# Recognition of ThiS by an antibody Fv

The target is the thiamine biosynthesis protein ThiS from Mogibacterium: MIRVNGREHEYIKDMTIEELIVALEYNPVRIAVEYMGRILPRSEYGRVVIADGDCIEIVCFMGGG

The starting Fv has a heavy chain (HC) and a light chain (LC), each numbered sequentially: VH: EVQLVESGGGLVQPGGSLRLSCAASGFTFDDNLMHWVRQAPGKGLEWIGEIYPRLNQINVHEKFKDRFTISVDKAKNSAYLQMNSLRAEDTAVYYCTRGEVTDDPYLAIDVWGQGTLVTVSS VL: DIQLTQSPSSLSASVGDRVTITCRASESISEHLKSMLQWYQQKPGKAPKLLIYAADKLESGVPSRFSGSGSGTDFTLTISSLQPEDFATYYCQQDLTPLTFGQGTKLEIK

Here is the predicted structure of the unmutated complex.
């Protein structure tokens, strides 16, 4: 299991951060990703492979309402 | 050099339709946000919507969703605004704009075209 | 929608004056220690030009007499010593969707 925004999600072997973003239907230009406590540059999304037990925070830039 | 050039403006009758084009150059089109913003004569700026071309993700303000459609042609590095059921209050200069995408997770509209005038008049 | 209210709506000033324009958001627009607030300058017949992004960051090529500050709901654009080319209309803009602009502040020569 991995944690995304404080909730459990299924761990999938060899999944990258980019693939997770797409699977969760986020717009990669309208988010920031904090991977294991650090802000991940957009250029690294396709290279970072998620490990079992990883913690990921995704912040969306959307207004109230 | 980053450039955006709008075209397709002109005079149109109420109830009519018009398609605006925005030709982009000098940057990687697919990986930047494109916006449409308008300004009625003597008035302020109004955001219409945006598109992220790589994923074809579109946000259009609810005010316009039923009449205006945003699209892209990635092969031509171009964005489009289809406007239907035009009204007198849609008379404005229409701008195509870019939000540059970098490793910085925040965006700003940093490039504006010169605008194209749409006049809706009987 | 997040409403942005600028103050004042218009302002008369002289070359050399220090000018302050405020922008108030109807709800907080700060994320991860950064504020998603931009300032634009627009001269008649021209497209807007980005001056300040992320509340306080000066866009490349913009004179250092322009500065921005603020966070949360309250933001300020300051021009430390007005020049003849600074007489224009200024807009704040927030970048959470749907994007919104302030109503504008017209800065005129006295």
């Amino acid at each position: 299991m991995i944690r995304v925004n404080g909730r459990e999600h299924e761990y999938i072997k060899d999944m990258t951060i980019e693939e997770l973003i797409v699977a969760l239907e986020y717009n990669p230009v309208r988010i920031a990703v904090e991977y294991m406590g650090r802000i991940l540059p957009r250029s690294e999304y396709g290279r970072v492979v998620i490990a079992d037990g990883d913690c990921i925070e995704i912040v969306c830039f959307m207004g109230g309402g | 050099e980053v450039q955006l050039v709008e075209s397709g403006g002109g005079l149109v009758q109420p109830g009519g339709s018009l398609r605006l084009s925005c030709a982009a150059s000098g940057f990687t089109f697919d990986d930047n946000l494109m916006h449409w913003v308008r300004q009625a004569p003597g008035k302020g700026l109004e955001w219409i919507g945006e598109i992220y071309p790589r994923l074809n993700q579109i946000n259009v303000h609810e005010k316009f969703k039923d009449r205006f459609t945003i699209s892209v042609d990635k092969a031509k590095n171009s964005a489009y605004l289809q406007m239907n059921s035009l009204r007198a209050e849609d008379t404005a200069v229409y701008y195509c704009t870019r939000g540059e995408v970098t490793d910085d997770p925040y965006l700003a509209i940093d490039v504006w075209g010169q605008g194209t005038l749409v006049t809706v008049s009987s | 929608d997040i409403q942005l209210t600028q103050s004042p709506s218009s302002l008369s000033a002289s070359v050399g004056d220090r000018v302050t324009i405020t922008c108030r958001a109807s709800e907080s627009i700060s994320e991860h220690l950064k504020s998603m607030l931009q300032w634009y300058q627009q001269k008649p017949g021209k497209a807007p030009k980005l001056l300040i992004y992320a509340a306080d960051k000066l866009e490349s090529g913009v004179p250092s007499r322009f500065s921005g500050s603020g966070s949360g709901t309250d933001f300020t654009l300051t021009i430390s010593s007005l020049q003849p080319e600074d007489f224009a209309t200024y807009y704040c803009q927030q970048d959470l969707t749907p994007l919104t602009f302030g109503q504008g502040t017209k800065l005129e020569i006295k």

All structures and effects described here are a model's predictions, plausible but not measured.

## HC CDR3 and the ThiS helix

The first mutant, HC Asp103Trp, ranks worse than the starting design. The aspartate lies against ThiS Pro41 and hydrogen-bonds to the helical backbone at Arg42 and Ser43, as well as to the Ser43 side chain. The mutant cannot be placed reliably, but a bulky indole is probably a poor substitute for a small carboxylate in this polar setting. The starting design remains the parent, the best design so far and the basis of the next mutant.

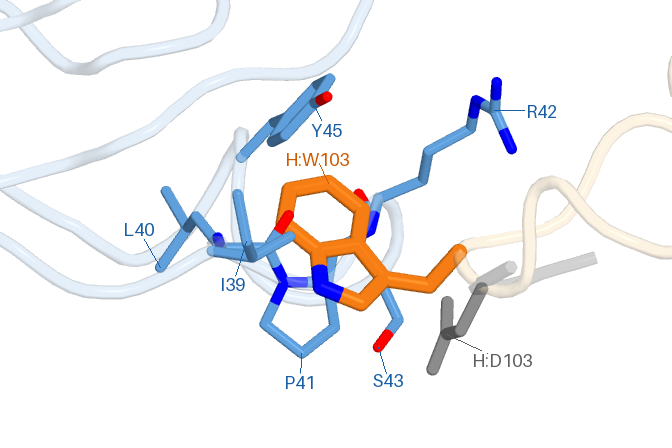
HC Asp103Trp is overlaid on the parent's pose near ThiS Pro41, Arg42 and Ser43, with the old side chain gray, the new one orange and target residues blue. Each close-up shows one of several predicted models, with close polar atoms joined by dashes; the description keeps to bonds found in a majority of the models.

## The surface around ThiS Arg30 and Phe61

LC Lys34Phe, in CDR1, is predicted to improve binding greatly. Whereas the lysine has no lasting contact with the target, the phenylalanine meets ThiS Ala32, Ile39 and Phe61. The gain likely comes from covering this hydrophobic patch with an aromatic ring. This mutant becomes the parent.

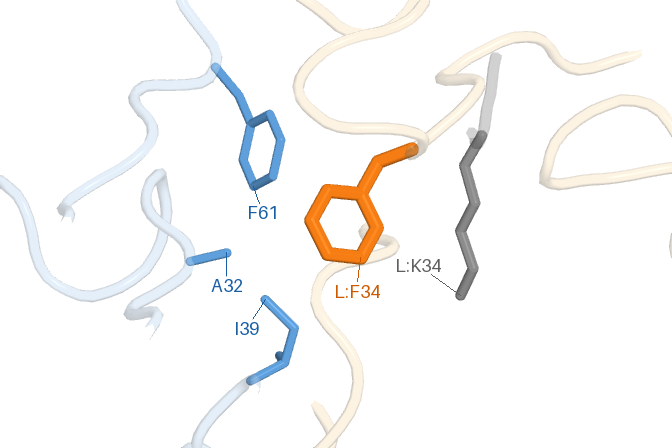
LC Lys34Phe is shown with ThiS Ala32, Ile39 and Phe61.

With HC Leu107Trp, LC Leu33Gly, LC Thr97Leu and LC Leu99Ile together, the modelled interaction gets stronger. In HC CDR3, Trp107 keeps the leucine's contacts with ThiS Val29 and Arg30 and extends to Ile31 and Phe61. In LC CDR3, Leu97 adds packing against ThiS Met62 and retains a backbone hydrogen bond to Gly63, though not the one to Phe61. LC position 33 still has no stable contact, and LC position 99 still only grazes ThiS Arg30.

The broader nonpolar coverage may outweigh the loss of backbone hydrogen bonds from HC Asp104 and Pro105 to ThiS Arg42, but no single mutation can be credited. All four are carried forward.

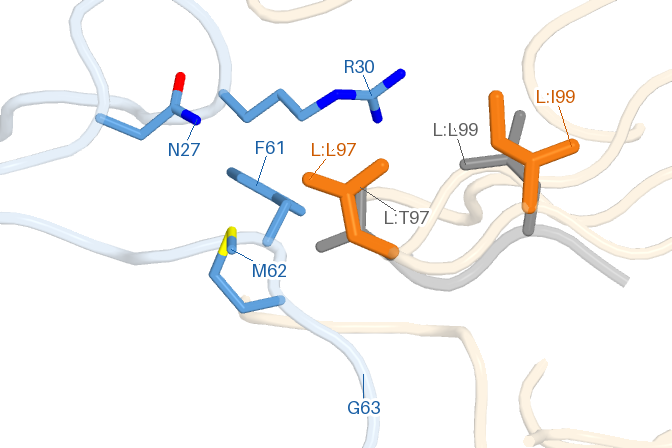
LC Thr97Leu and Leu99Ile are shown with ThiS Arg30, Phe61, Met62 and Gly63.

The next mutant combines HC Asp30Ser and LC Ser35Asn with the reversions HC Trp107Leu and LC Leu97Thr, and it ranks worse. The first two positions, each in its chain's CDR1, do not engage the target before or after. HC Leu107 no longer reaches ThiS Ile31 or Phe61, and LC Thr97 gives up ThiS Met62. The hydrogen bonds from HC Asp104 and Pro105 to ThiS Arg42 return, but apparently do not make up for the lost packing. The parent is kept.

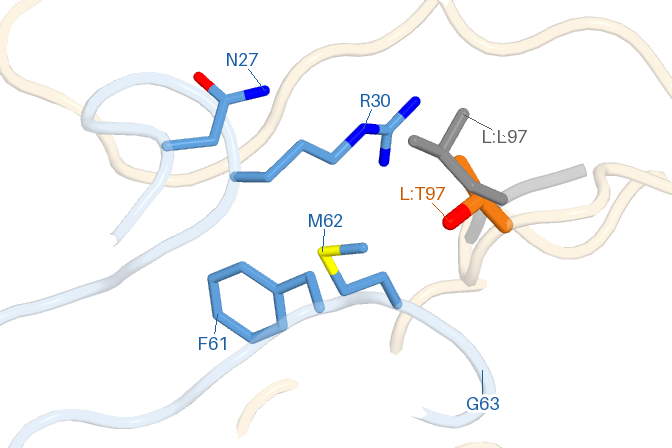
LC Leu97Thr is shown beside ThiS Arg30, Met62 and Gly63.

The lone reversion LC Phe34Lys is computed to be unfavorable. Lysine still touches ThiS Phe61 but misses Ile39. Nearby, HC Pro105 parts from ThiS Ala32 and HC Trp107 from ThiS Ile31, suggesting that the ring also supports neighboring contacts. A salt bridge between HC Arg54 and ThiS Glu18 appears without offsetting the loss, and LC Phe34 stays.

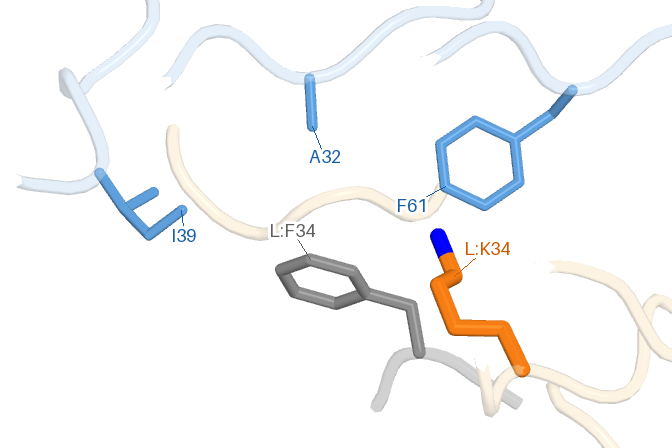
LC Phe34Lys is shown with ThiS Ala32, Ile39 and Phe61.

A mutant carrying HC Leu33Arg, HC Leu55Lys, LC His32Phe and LC Phe34Leu ranks far worse and is discarded. In the parent, HC Leu33 in CDR1 rests on ThiS Val29, and HC Leu55 in CDR2 on ThiS Pro28. LC His32 meets ThiS Val59, while LC Phe34 covers ThiS Ile39 and Phe61. Placing charges against nonpolar loop residues could be costly, as could removing the ring at LC position 34. The model gives no dependable structure for this mutant, so the cause stays open.

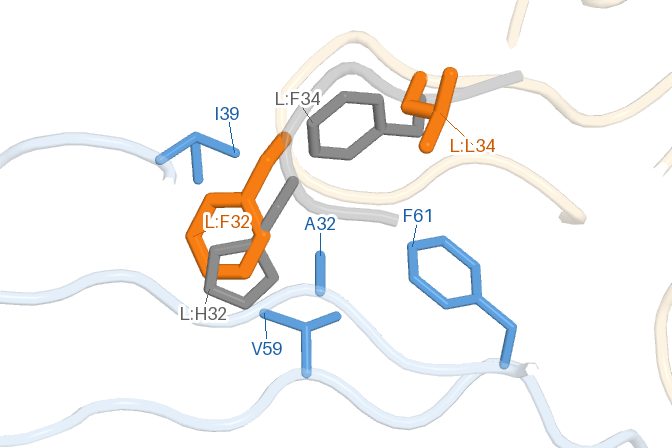
LC His32Phe and Phe34Leu are overlaid on the parent's pose near ThiS Ala32, Ile39, Val59 and Phe61.

## HC CDR3 and the approach to ThiS Val59

Pairing HC Thr102Gln with LC His32Ile is predicted to improve binding. HC position 102 hydrogen-bonds to ThiS Arg42 through its backbone with either side chain. LC Ile32, like the histidine, lies against ThiS Val59, and an aliphatic group may match that strand's valine better than a polar ring does. Elsewhere, LC Glu27 gains a hydrogen bond to the ThiS Gly64 backbone, and HC Trp107 loses touch with ThiS Ile31. These modest shifts do not clearly explain the gain. Both mutations enter the parent.

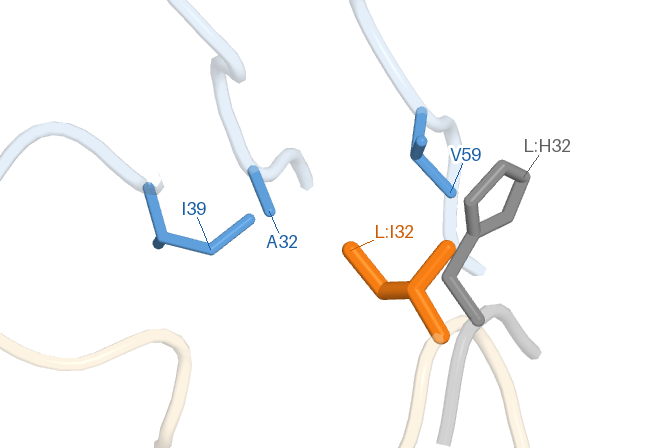
LC His32Ile is shown with ThiS Ala32, Ile39 and Val59.

When HC Gln57Leu in CDR2 accompanies HC Pro105Val in CDR3, the modelled interaction gets much weaker. The glutamine rests on ThiS Pro28, whereas the leucine only brushes Asn27 and Pro28. The valine contacts ThiS Ile39 in place of the proline's partners, Ala32 and Phe61. HC Asp104 gains hydrogen bonds to the target helix, but HC Glu50, Tyr52 and Val101 lose packing along ThiS Pro28 to Arg30. Removing the rigid proline may reshape CDR3, although either mutation could be responsible. Neither is retained.

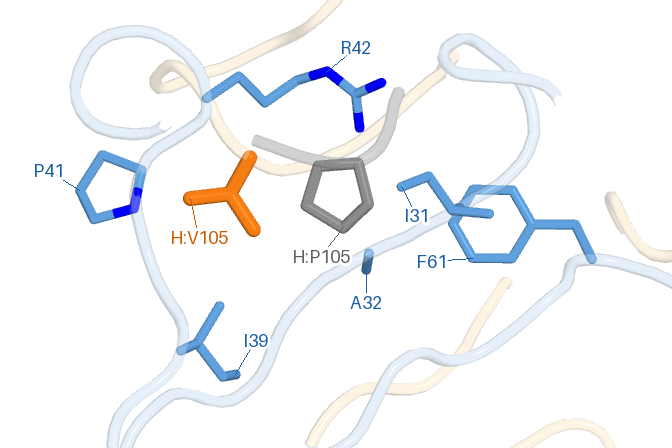
HC Pro105Val is shown among ThiS Ala32, Ile39, Arg42 and Phe61.

HC Asn56Leu with LC Glu31Lys ranks about level with the parent. HC position 56, in CDR2, makes no persistent contact in either form. In LC CDR1, Lys31 keeps the glutamate's contact with ThiS Phe61, reaches Val59 and hydrogen-bonds to the backbone of Cys60 and Met62. The added contacts bring no net advantage, and the parent stands.

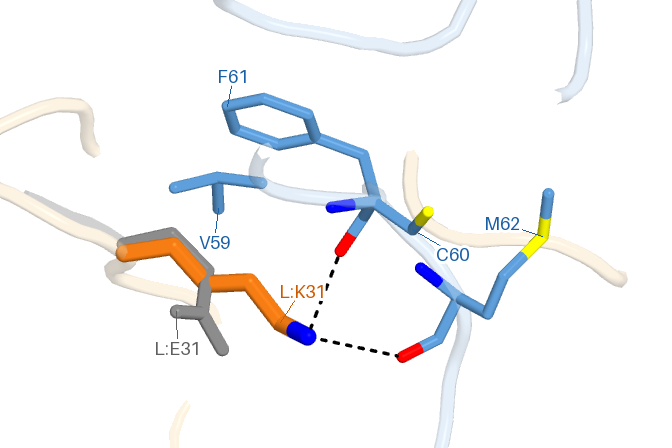
LC Glu31Lys is shown with ThiS Val59, Cys60, Phe61 and Met62.

LC Ile32Thr together with LC Ile99Arg is computed to be highly unfavorable. The parent's isoleucines respectively contact ThiS Val59 and skim Arg30, but the mutant's position on the target is uncertain. Threonine offers less nonpolar surface, and arginine could put a positive charge near ThiS Arg30. Either might contribute, and both are dropped.

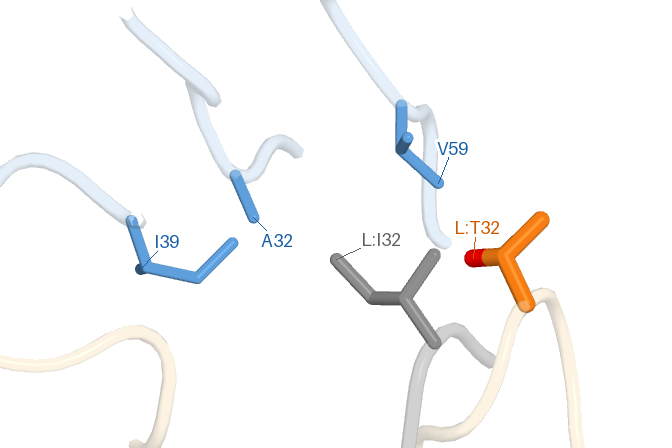
LC Ile32Thr is overlaid on the parent's pose near ThiS Ala32, Ile39 and Val59.

On its own, LC Glu31Lys leaves predicted binding essentially unchanged. The lysine again adds ThiS Val59 to the existing Phe61 contact and hydrogen-bonds to the Cys60 backbone. The cost of ordering and desolvating a flexible, charged side chain may cancel what these contacts provide. LC Glu31 is kept.

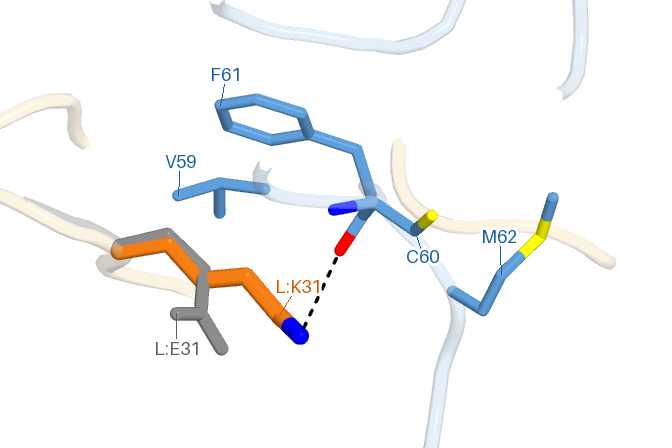
The single mutation LC Glu31Lys is shown beside ThiS Val59 through Met62.

## The ThiS Pro28 to Arg30 loop and its surroundings

HC Trp107Pro is predicted to impair binding severely. Tryptophan spans ThiS Val29, Arg30 and Phe61, whereas proline reaches only Val29. Packing is also lost between HC Glu50 and ThiS Arg30, and between LC Phe34 and ThiS Phe61. Proline seems too small to bridge the two target loops and may also distort the CDR3 backbone. The tryptophan remains.

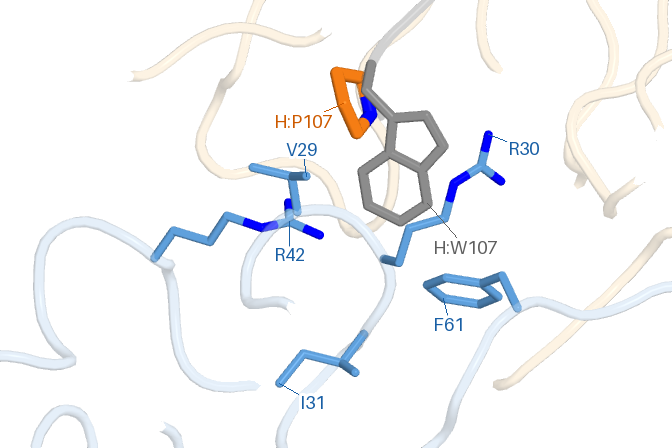
HC Trp107Pro is shown with ThiS Val29, Arg30 and Phe61.

Combining HC Leu33Arg, HC Leu55Tyr, LC Leu97Ile and LC Ile99Thr gives a mutant that ranks far worse. The mutations alter side chains that meet ThiS Pro28, Val29, Arg30 and Met62 in the parent, and no trustworthy arrangement of the new complex emerges. HC Leu33Arg is shared with an earlier mutant that also falls sharply. A charge beside ThiS Val29 is therefore a plausible cause, though it is not isolated. None of the four is adopted.

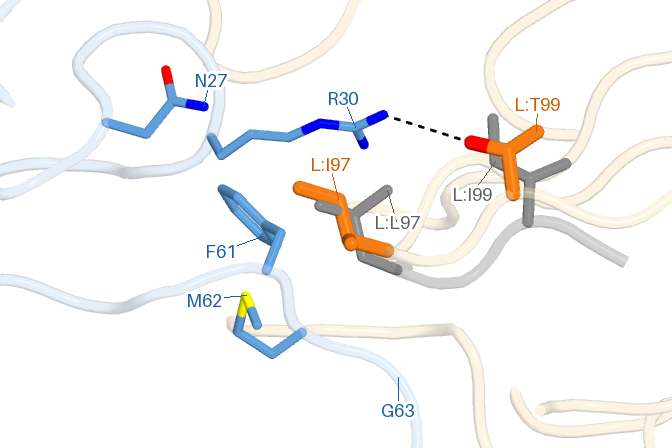
LC Leu97Ile and Ile99Thr are overlaid on the parent's pose near ThiS Arg30, Phe61, Met62 and Gly63.

HC Arg54Lys, in CDR2, is computed to be roughly neutral. The arginine has no stable target partner in this parent, and the lysine makes only glancing contact with ThiS Glu18. The choice between these two cations seems to matter little, and arginine stays.

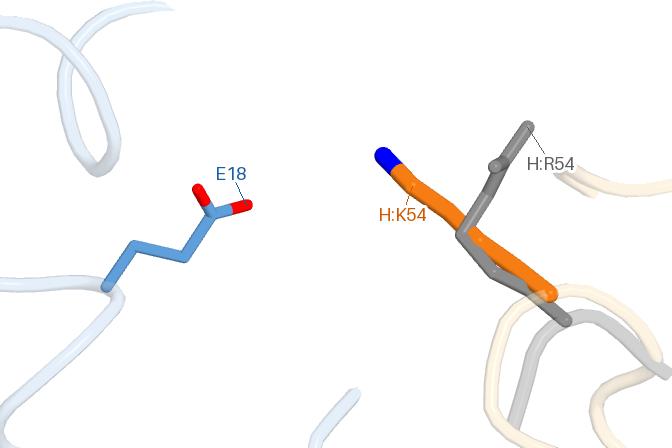
HC Arg54Lys is shown with ThiS Glu18.

With HC Leu55Asp and LC Phe34Tyr, the modelled interaction is about as strong as before. Aspartate maintains the leucine's contact with ThiS Pro28, while tyrosine retains ThiS Phe61 but loses Ile39. Unless opposing effects cancel, HC position 55 tolerates a charge and LC position 34 accepts another aromatic ring. The parent is unchanged.

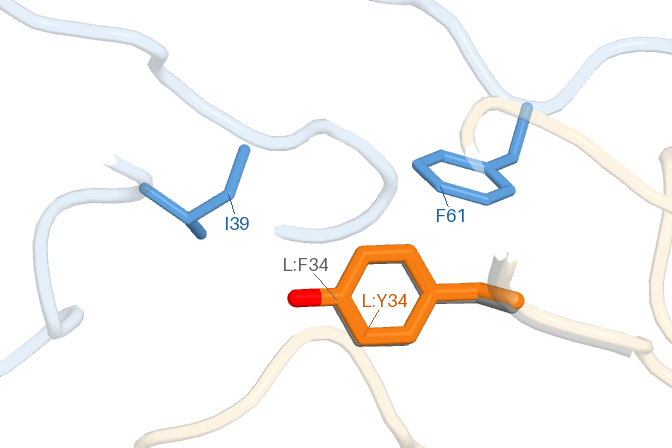
LC Phe34Tyr is shown with ThiS Ile39 and Phe61.

HC Leu33Gln makes the modelled interaction much weaker. Like leucine, glutamine touches ThiS Val29, and it adds a hydrogen bond to Asn27. Its neighbors' contacts shift, however: HC Gln57 trades packing on ThiS Pro28 for hydrogen bonds to the target backbone, and HC Glu50 and Val101 lose packing on ThiS Arg30 and Arg42, respectively. The new polar contacts appear to be poor compensation for a close hydrophobic fit, and leucine is retained.

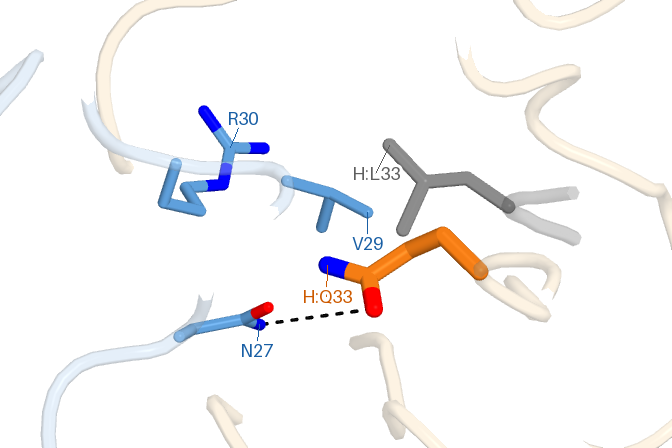
HC Leu33Gln is shown with ThiS Asn27, Val29 and Arg30.

HC Asp30Ser, in CDR1, ranks about the same as the parent. Neither side chain engages the target, which probably explains why removing the charge has so little effect. The mutation is not carried forward.

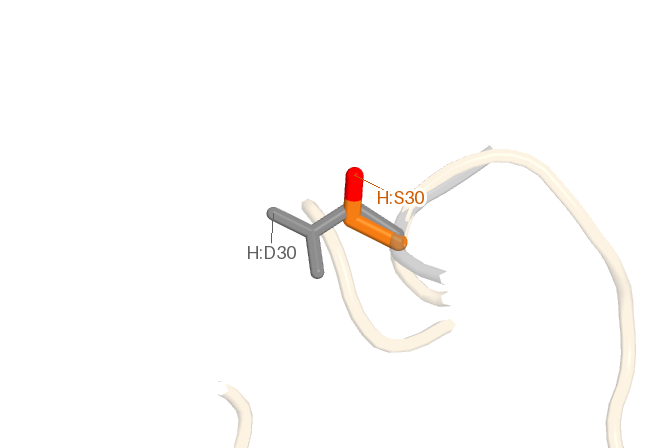
HC Asp30Ser is shown with no ThiS residue close enough to draw.

## The interface as a whole

The best design carries HC Thr102Gln and Leu107Trp with LC His32Ile, Leu33Gly, Lys34Phe, Thr97Leu and Leu99Ile. It ranks far better than the starting design, and its interface is modelled with confidence.

Its sequence is: VH: EVQLVESGGGLVQPGGSLRLSCAASGFTFDDNLMHWVRQAPGKGLEWIGEIYPRLNQINVHEKFKDRFTISVDKAKNSAYLQMNSLRAEDTAVYYCTRGEVQDDPYWAIDVWGQGTLVTVSS VL: DIQLTQSPSSLSASVGDRVTITCRASESISEIGFSMLQWYQQKPGKAPKLLIYAADKLESGVPSRFSGSGSGTDFTLTISSLQPEDFATYYCQQDLLPITFGQGTKLEIK

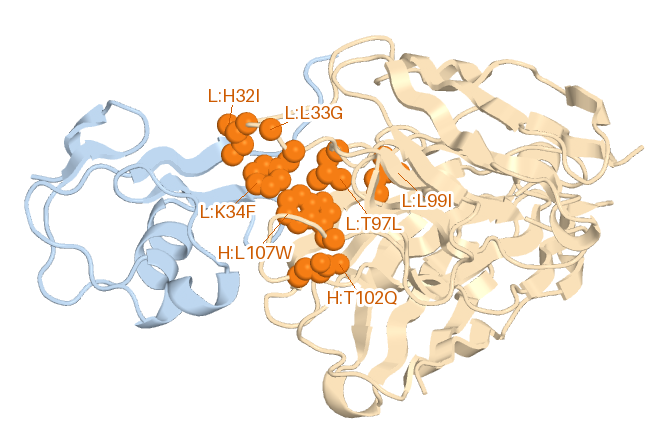
The whole complex is shown with ThiS pale blue, the Fv pale orange and the side chains that differ from the start as orange spheres.

The predictions favor a binder that covers the nonpolar surfaces around ThiS Val29 and Phe61. Single mutations support an aromatic ring at LC position 34, leucine at HC position 33 and a large side chain such as tryptophan bridging the two loops from HC position 107. Combined mutations give less direct support to LC Leu97 against ThiS Met62, LC Ile32 against ThiS Val59 and HC Pro105 against ThiS Ala32 and Phe61.

Around this core, the favored design keeps HC Asp103 at the target helix, salt bridges from HC Glu50 and LC Asp95 to ThiS Arg30, and backbone pairing between LC CDR3 and the target's C-terminal tail. HC positions 30 and 54 and LC position 31 tolerate the substitutions tried. The predictions disfavor tryptophan at HC position 103, polar residues at HC position 33, proline at HC position 107, lysine at LC position 34 and, less certainly, polar or charged residues at LC position 99. They give no reason to trade hydrophobic packing for extra hydrogen bonds.